# Reading a minibinder's interface with MazF

The target was the mRNA interferase MazF from Actinoplanes.

Target sequence: MVRRGQVWTWVRGDDRYQVLVISNDEYNAEPGVAVWALVLVRGLAQSNPLGVHLCSDDPFAGASVSIPGLVQILDRTALTENHGYLAPGTMRSVEDALREFMDLV

The starting design was a 91-residue minibinder: MSEKEKKFEEAMEELKRLIQDFIDSDDDDEKLQKKLDEIDKAKVEILKDYANIGSAYGKADVLFLYRLQKAIVSASSFEELKEKFRKVLEQ

Structure prediction before any mutation:
Amino acid sequence: MVRRGQVWTWVRGDDRYQVLVISNDEYNAEPGVAVWALVLVRGLAQSNPLGVHLCSDDPFAGASVSIPGLVQILDRTALTENHGYLAPGTMRSVEDALREFMDLV
Amino acid sequence: MSEKEKKFEEAMEELKRLIQDFIDSDDDDEKLQKKLDEIDKAKVEILKDYANIGSAYGKADVLFLYRLQKAIVSASSFEELKEKFRKVLEQ
Repeated sequence: MVRRGQVWTWVRGDDRYQVLVISNDEYNAEPGVAVWALVLVRGLAQSNPLGVHLCSDDPFAGASVSIPGLVQILDRTALTENHGYLAPGTMRSVEDALREFMDLV
Repeated sequence: MSEKEKKFEEAMEELKRLIQDFIDSDDDDEKLQKKLDEIDKAKVEILKDYANIGSAYGKADVLFLYRLQKAIVSASSFEELKEKFRKVLEQ
């Protein structure tokens, strides 16, 4: 089951991405509703102060996520492998970045 | 200019062309959604290569990608999205 805070492999045509699920569990469970996620990339946090770096306690340590990596995944069958949850501290940093982006605080 | 910087610039120019094509398009919603998916894919591919460009050259391009993403999430219709995209390209 796709849950908030999990990193999944996402197949998009011929491409494969790792994505961090940020939509809540209630929305993720709703058929026909898109899963919202942030694509993992390498090195972005060092070059972009708004990026969040994944640490040794996270899946894919050394990767980072940032707001421009936001995607909507309409087809949940394209999420093919669950790599587990981000550490709570890393996830709090992601939540802070989202709040700032959305002007919620 | 390095090979990585050249590829990055070409990717950014292609992204801007895809955005302009969306703005100029007189297609139905299904075709516009497909064009938006191509824009989104191009955006994500640029992010994968960004770290190799370095801070001095890439900061303005990261801000462009943030503005692009904000336009995508904040528009209530494809017509509003076209207007927001015009503003993103002007900056």

All structures and effects on binding here came from a computer model's assessment of the interface, and none was measured.

The binder lay against MazF with its second and third helices. On helix 2, Asp40 and Lys41 formed salt bridges with target Arg12 and Asp15, respectively. Val44, Glu45 and Lys48 gathered around target Tyr17 on a strand, while Lys43 hydrogen-bonded to the target backbone at Pro68 and Leu70. On helix 3, Leu65, Tyr66 and Gln69 covered the target loop around Ile67 and Pro68, and the binder's Lys70 and Val73 reached Phe101 on a target helix.

Each variant carried one binder substitution and was compared with the parent sequence, meaning the best design up to that point.

## 1. Gln69Lys

Gln69Lys, on helix 3, was predicted to destabilize the complex severely. The glutamine had nestled against target Ile67, Pro68 and Leu70, whereas the variant could not be placed reliably. A longer, charged side chain probably fitted poorly among these nonpolar groups.

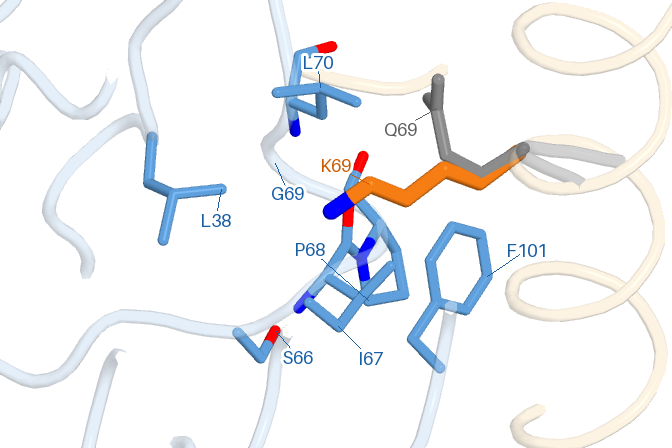
Gln69Lys laid onto the parent's pose near target Ile67, Pro68 and Leu70, with the old side chain gray, the new one orange and target residues blue. Throughout, dashed lines are the polar contacts of just the one model drawn; only those that persist from model to model count as bonds in the text.

## 2. Leu65Ile

Computed binding went down with Leu65Ile. This helix 3 leucine had rested on target Pro68, and the variant's position was too uncertain to assign contacts. Isoleucine is equally hydrophobic but branches closer to the backbone, so shape may have been the issue.

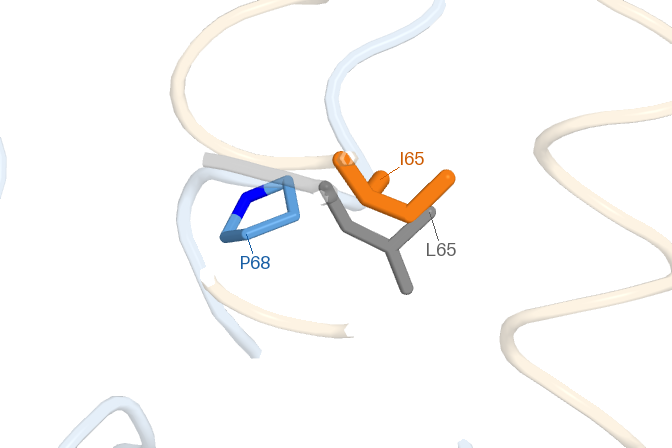
Leu65Ile beside target Pro68.

## 3. Lys48His

Lys48His, on helix 2, was predicted to boost binding and was carried forward. Lysine had leaned on target Tyr17, while histidine contacted both that residue and target Val41, suggesting that a compact ring suited the space between them.

Elsewhere, binder Tyr66 gained a hydrogen bond to the backbone of target Leu50, and binder Gln69 reached target Phe101. The binder also gave up the Lys41 salt bridge, the Glu45 hydrogen bond to target Tyr17 and the Tyr50 contact with target Ser47.

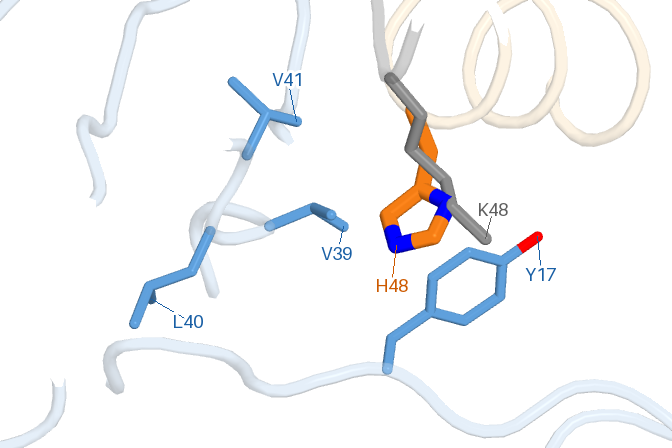
Lys48His with target Tyr17, Val39 and Val41.

## 4. Tyr57Glu

Tyr57Glu left computed binding about the same and was not kept. From a binder loop, the tyrosine had touched target Leu44, while glutamate found no lasting partner. That contact appeared dispensable.

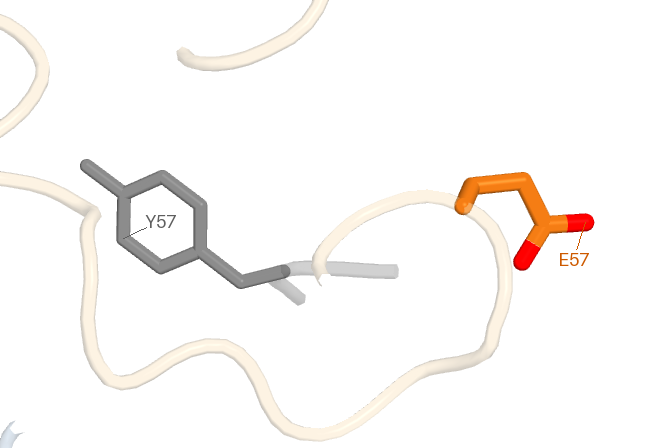
Tyr57Glu, with the parent laid onto the variant's pose and no target residue near enough to draw.

## 5. Val62His

Val62His was predicted to stabilize the complex greatly, and it joined the parent sequence. Valine, on helix 3, had only grazed target Ser47 and Asn48. Histidine settled against target Leu44, Asn48, Leu50 and Pro68, spanning two loops.

The larger ring probably filled space that valine had left open, with polar edges suited to a partly polar site. This apparently outweighed losing the Tyr66 hydrogen bond and the contacts of binder Ala51 and Gln69 with target Val41 and Pro68, respectively.

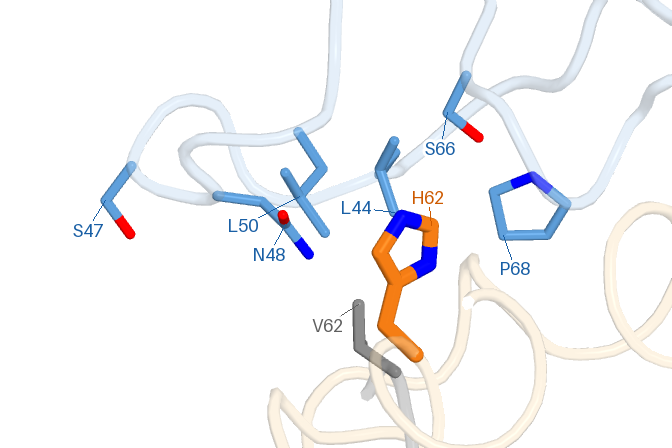
Val62His among target Leu44, Asn48, Leu50 and Pro68.

## 6. Glu45Lys

Glu45Lys was expected to enhance affinity and was retained alongside both histidines. On helix 2, the glutamate had held a negative charge close to target Asp15. Lysine formed a salt bridge with that aspartate, so the likely explanation was repulsion turned into attraction.

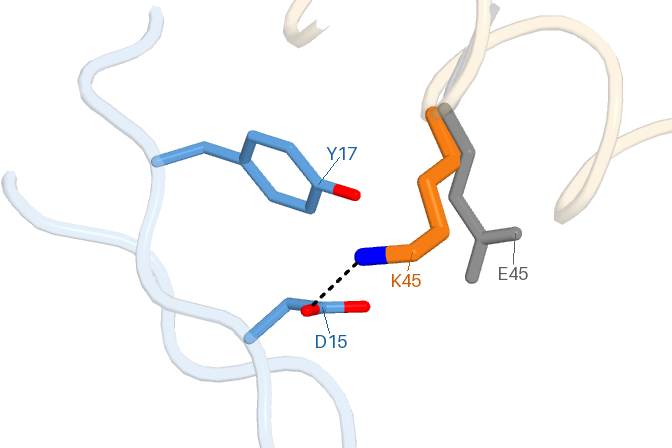
Glu45Lys near target Asp15 and Tyr17.

## 7. Asn52Asp

Predicted binding hardly moved with Asn52Asp, and the parent sequence stood. This loop asparagine had skimmed target Arg42 and Gly43, and aspartate sat more closely on the glycine. Binder Ala51 regained target Val41 while binder His62 lost target Asn48, perhaps an even trade.

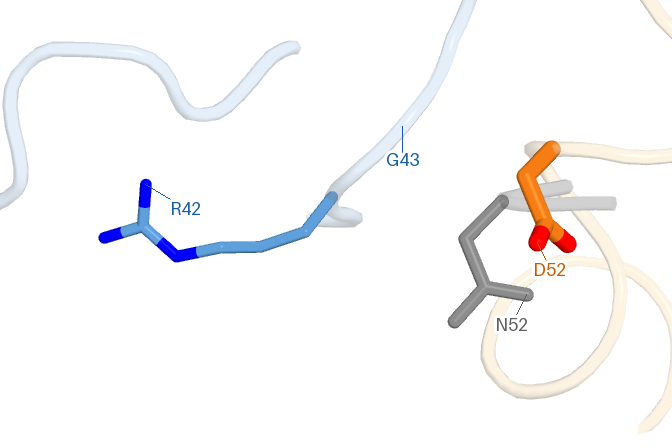
Asn52Asp beside target Arg42 and Gly43.

## 8. Val44Ile

Val44Ile, on helix 2, was expected to leave affinity essentially unchanged and was not adopted. Isoleucine kept valine's contacts with target Tyr17 and Val39 and added target Gly69 and Val71. There seemed to be room for another methyl group, but little reward for it.

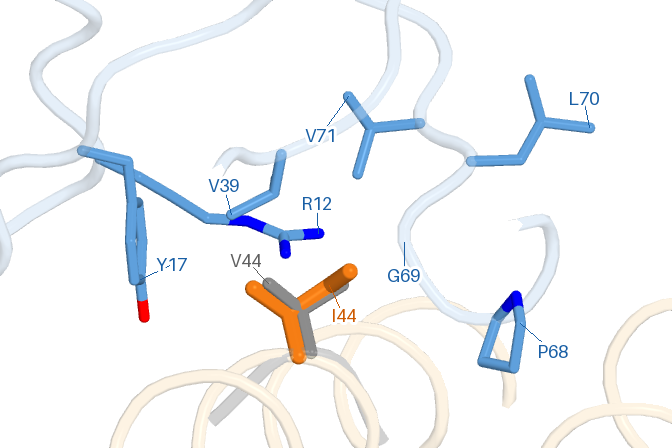
Val44Ile with target Tyr17, Val39, Gly69 and Val71.

## 9. Lys59His

With Lys59His, computed binding held level, so lysine stayed. It had brushed target Ser47, Asn48 and Pro49 from helix 3, and histidine made similarly faint contact with the last two. The position was probably too peripheral for the exchange to matter.

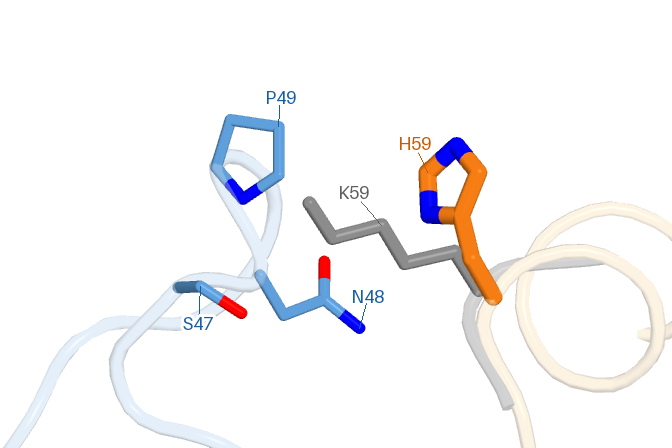
Lys59His near target Ser47, Asn48 and Pro49.

## 10. Gln69Tyr

Gln69Tyr was predicted to diminish binding sharply. Tyrosine preserved glutamine's contacts with target Ile67 and Leu70 and added target Phe101. However, binder Leu65 came off target Pro68, and binder Val73 came off target Phe101. The bulky ring may have made room for itself at the expense of its helix 3 neighbors.

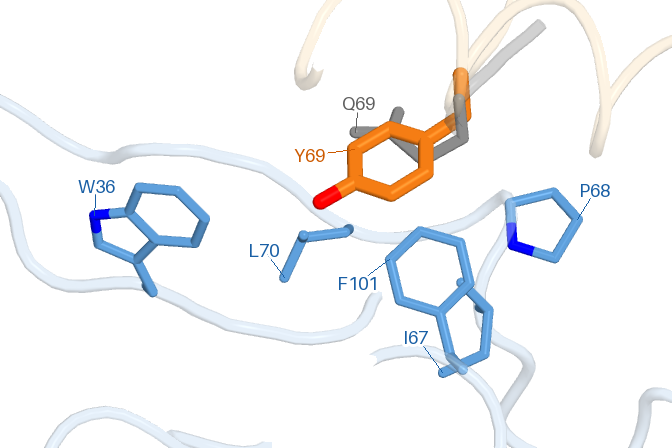
Gln69Tyr among target Ile67, Leu70 and Phe101.

## 11. His48Gln

His48Gln was expected to reduce affinity. Glutamine still lay against target Tyr17 but lacked histidine's contact with target Val41. Lysine had shown the same pattern, supporting the idea that the ring earned its place by engaging both residues.

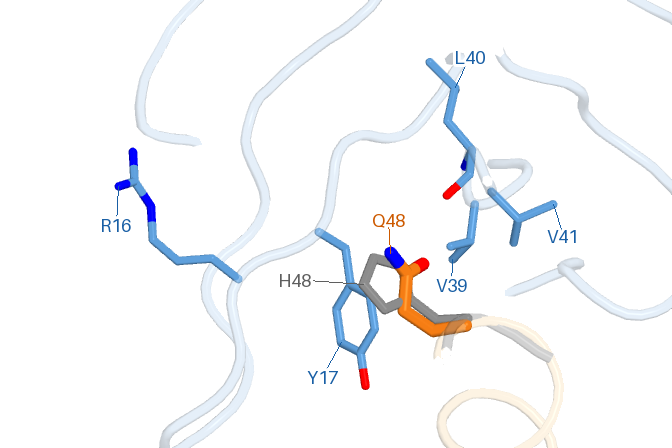
His48Gln with target Tyr17 and Val41.

## 12. Asn52Glu

Asn52Glu made no appreciable difference to predicted binding and was set aside. Like aspartate, glutamate firmed up a glancing contact with target Gly43, with the same gain at binder Ala51 and loss at binder His62. Neither acid formed a salt bridge with nearby target Arg42.

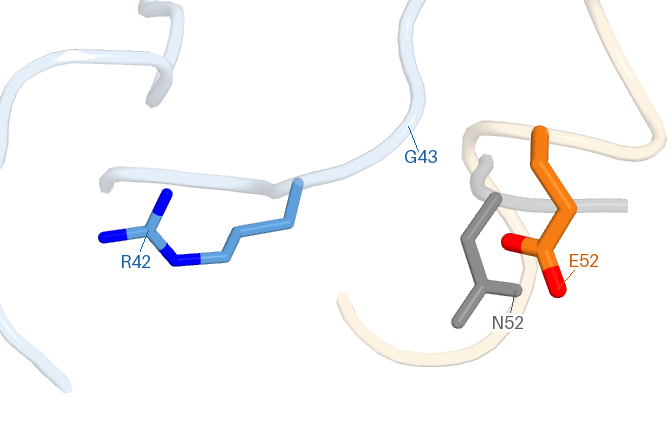
Asn52Glu beside target Arg42 and Gly43.

## 13. Lys45Arg

The complex was predicted to be about as stable with Lys45Arg, and lysine remained. Arginine maintained the salt bridge to target Asp15 and also pressed against that residue. Binder Ala51 and Asn52 picked up contacts, and binder His62 exchanged its contact with target Asn48 for a hydrogen bond to target Ser66. Either positive side chain seemed to serve.

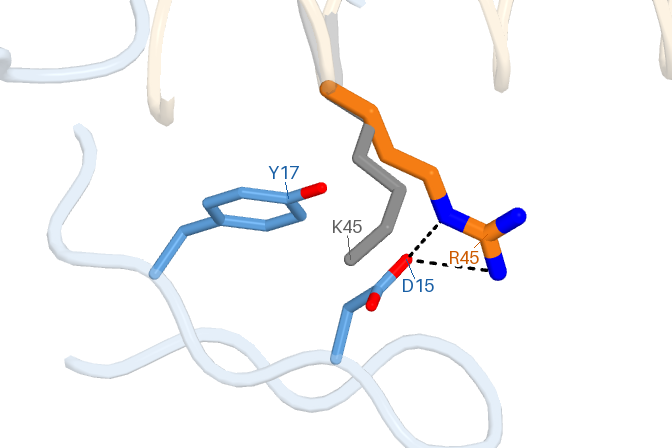
Lys45Arg near target Asp15 and Tyr17.

## 14. Gln69Phe

Computed binding went down steeply with Gln69Phe. The ring added target Pro68 and Phe101 to glutamine's partners, but binder Lys43 lost its hydrogen bond to target Leu70, and binder Leu65 again left target Pro68. Since phenylalanine has no hydroxyl, bulk was the more plausible problem with both aromatic residues.

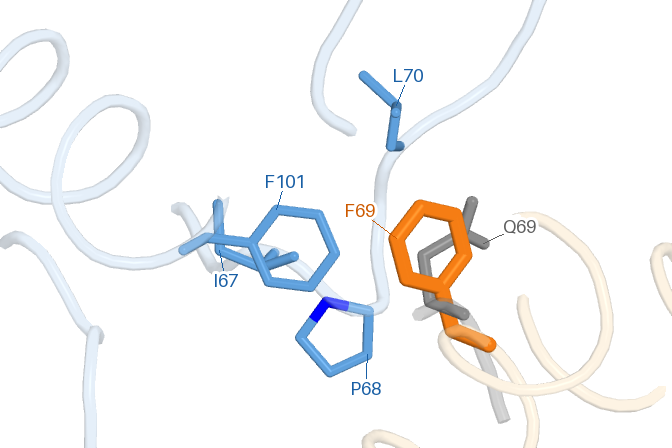
Gln69Phe among target Ile67, Pro68, Leu70 and Phe101.

## 15. Val44Tyr

Val44Tyr was expected to reduce affinity greatly. Tyrosine kept target Tyr17, left target Val39 and reached target Trp10, Arg12 and Val71. It hydrogen-bonded to that arginine, whose salt bridge with binder Asp40 disappeared. A site that had accepted isoleucine apparently could not take a large ring without disturbing the neighboring charge pair.

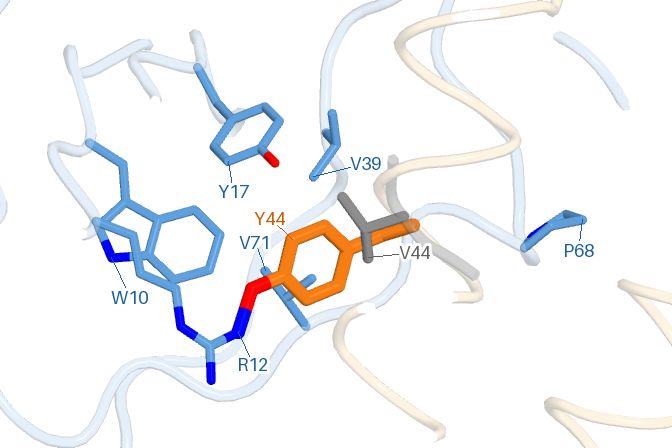
Val44Tyr with target Trp10, Arg12, Tyr17 and Val71.

## 16. Val73Ser

Val73Ser had little effect on computed binding and was not carried forward. Serine contacted target Phe101 from helix 3, as valine had, suggesting that this spot did not depend on valine's hydrophobic bulk.

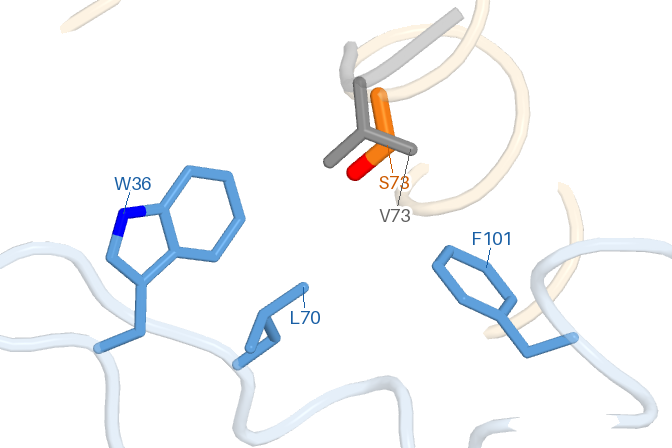
Val73Ser near target Trp36, Leu70 and Phe101.

## 17. Lys45Tyr

Lys45Tyr was predicted to destabilize the complex. The salt bridge to target Asp15 vanished, and tyrosine offered only a light touch on target Tyr17 in return. Taken with glutamate and arginine, this pointed to positive charge as the useful property here.

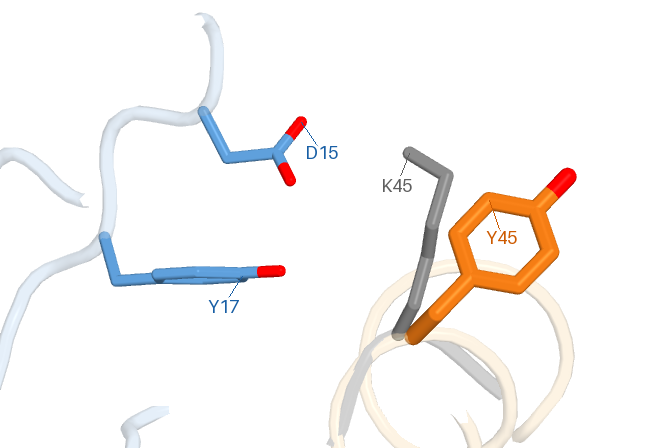
Lys45Tyr near target Asp15 and Tyr17.

## 18. Tyr66Ser

Expected affinity stayed roughly the same with Tyr66Ser, leaving the parent sequence in place. Tyrosine had covered target Leu50, Ile67, Pro68 and Phe101 from helix 3, while serine scarcely reached the last two. Binder His62 gained packing and a backbone hydrogen bond with target Pro49, which may have compensated, though the contacts did not fully explain the tolerance.

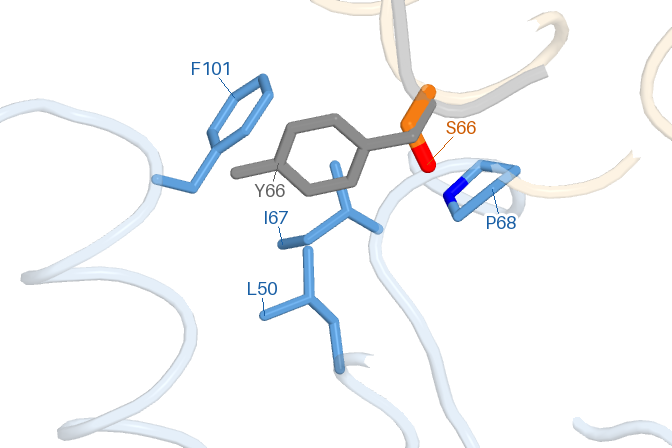
Tyr66Ser with target Leu50, Ile67, Pro68 and Phe101.

## 19. Lys43Thr

Lys43Thr was predicted to diminish binding. Lysine had reached from helix 2 to hydrogen-bond with the backbone of target Pro68 and Leu70, while threonine, presumably too short, made no persistent contact. Binder Val44, His48 and Ala51 gained contacts as binder Leu47 and His62 lost some, a rearrangement that apparently did not replace those bonds.

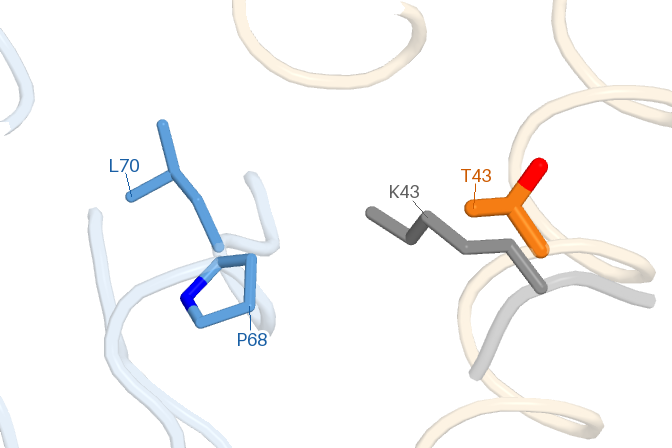
Lys43Thr beside target Pro68 and Leu70.

## The final design and what MazF wants from a binder

The best design was variant 6, which combined Glu45Lys, Lys48His and Val62His. Its interface was modelled with confidence, and its predicted binding was far better than that of the start.

Final sequence: MSEKEKKFEEAMEELKRLIQDFIDSDDDDEKLQKKLDEIDKAKVKILHDYANIGSAYGKADHLFLYRLQKAIVSASSFEELKEKFRKVLEQ

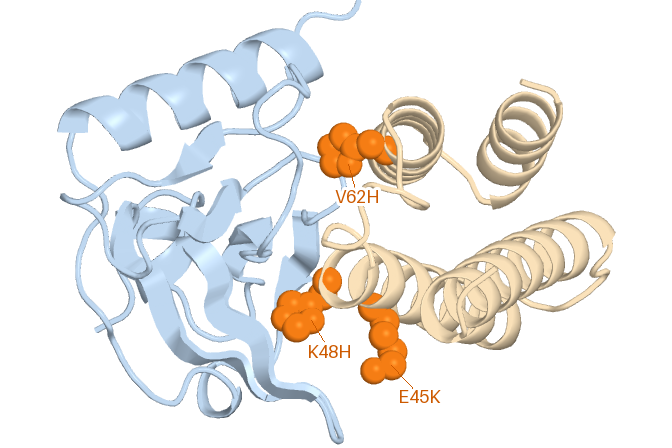
The whole final complex, with the target pale blue, the binder pale orange and side chains that differ from the start as orange spheres.

On helix 2, the predictions favored a positive residue at position 45 facing target Asp15, histidine at 48 spanning target Tyr17 and Val41, and lysine at 43 reaching the target backbone. Position 44 suited valine or isoleucine, both of which preserved the salt bridge from binder Asp40 to target Arg12.

On helix 3, they favored histidine at 62 between the target's loops, the source of the largest predicted gain, together with leucine at 65 on target Pro68 and glutamine at 69 against target Ile67 and Leu70. Binder positions 52, 57, 59, 66 and 73 tolerated the substitutions tried.

The predictions argued against lysine or aromatic rings at 69, tyrosine at 44, glutamate or tyrosine at 45, lysine or glutamine at 48, threonine at 43 and isoleucine at 65. Extra contacts alone were a poor guide: a larger side chain appeared to help where it filled open space, and to hurt where it crowded an already fitted part of the interface.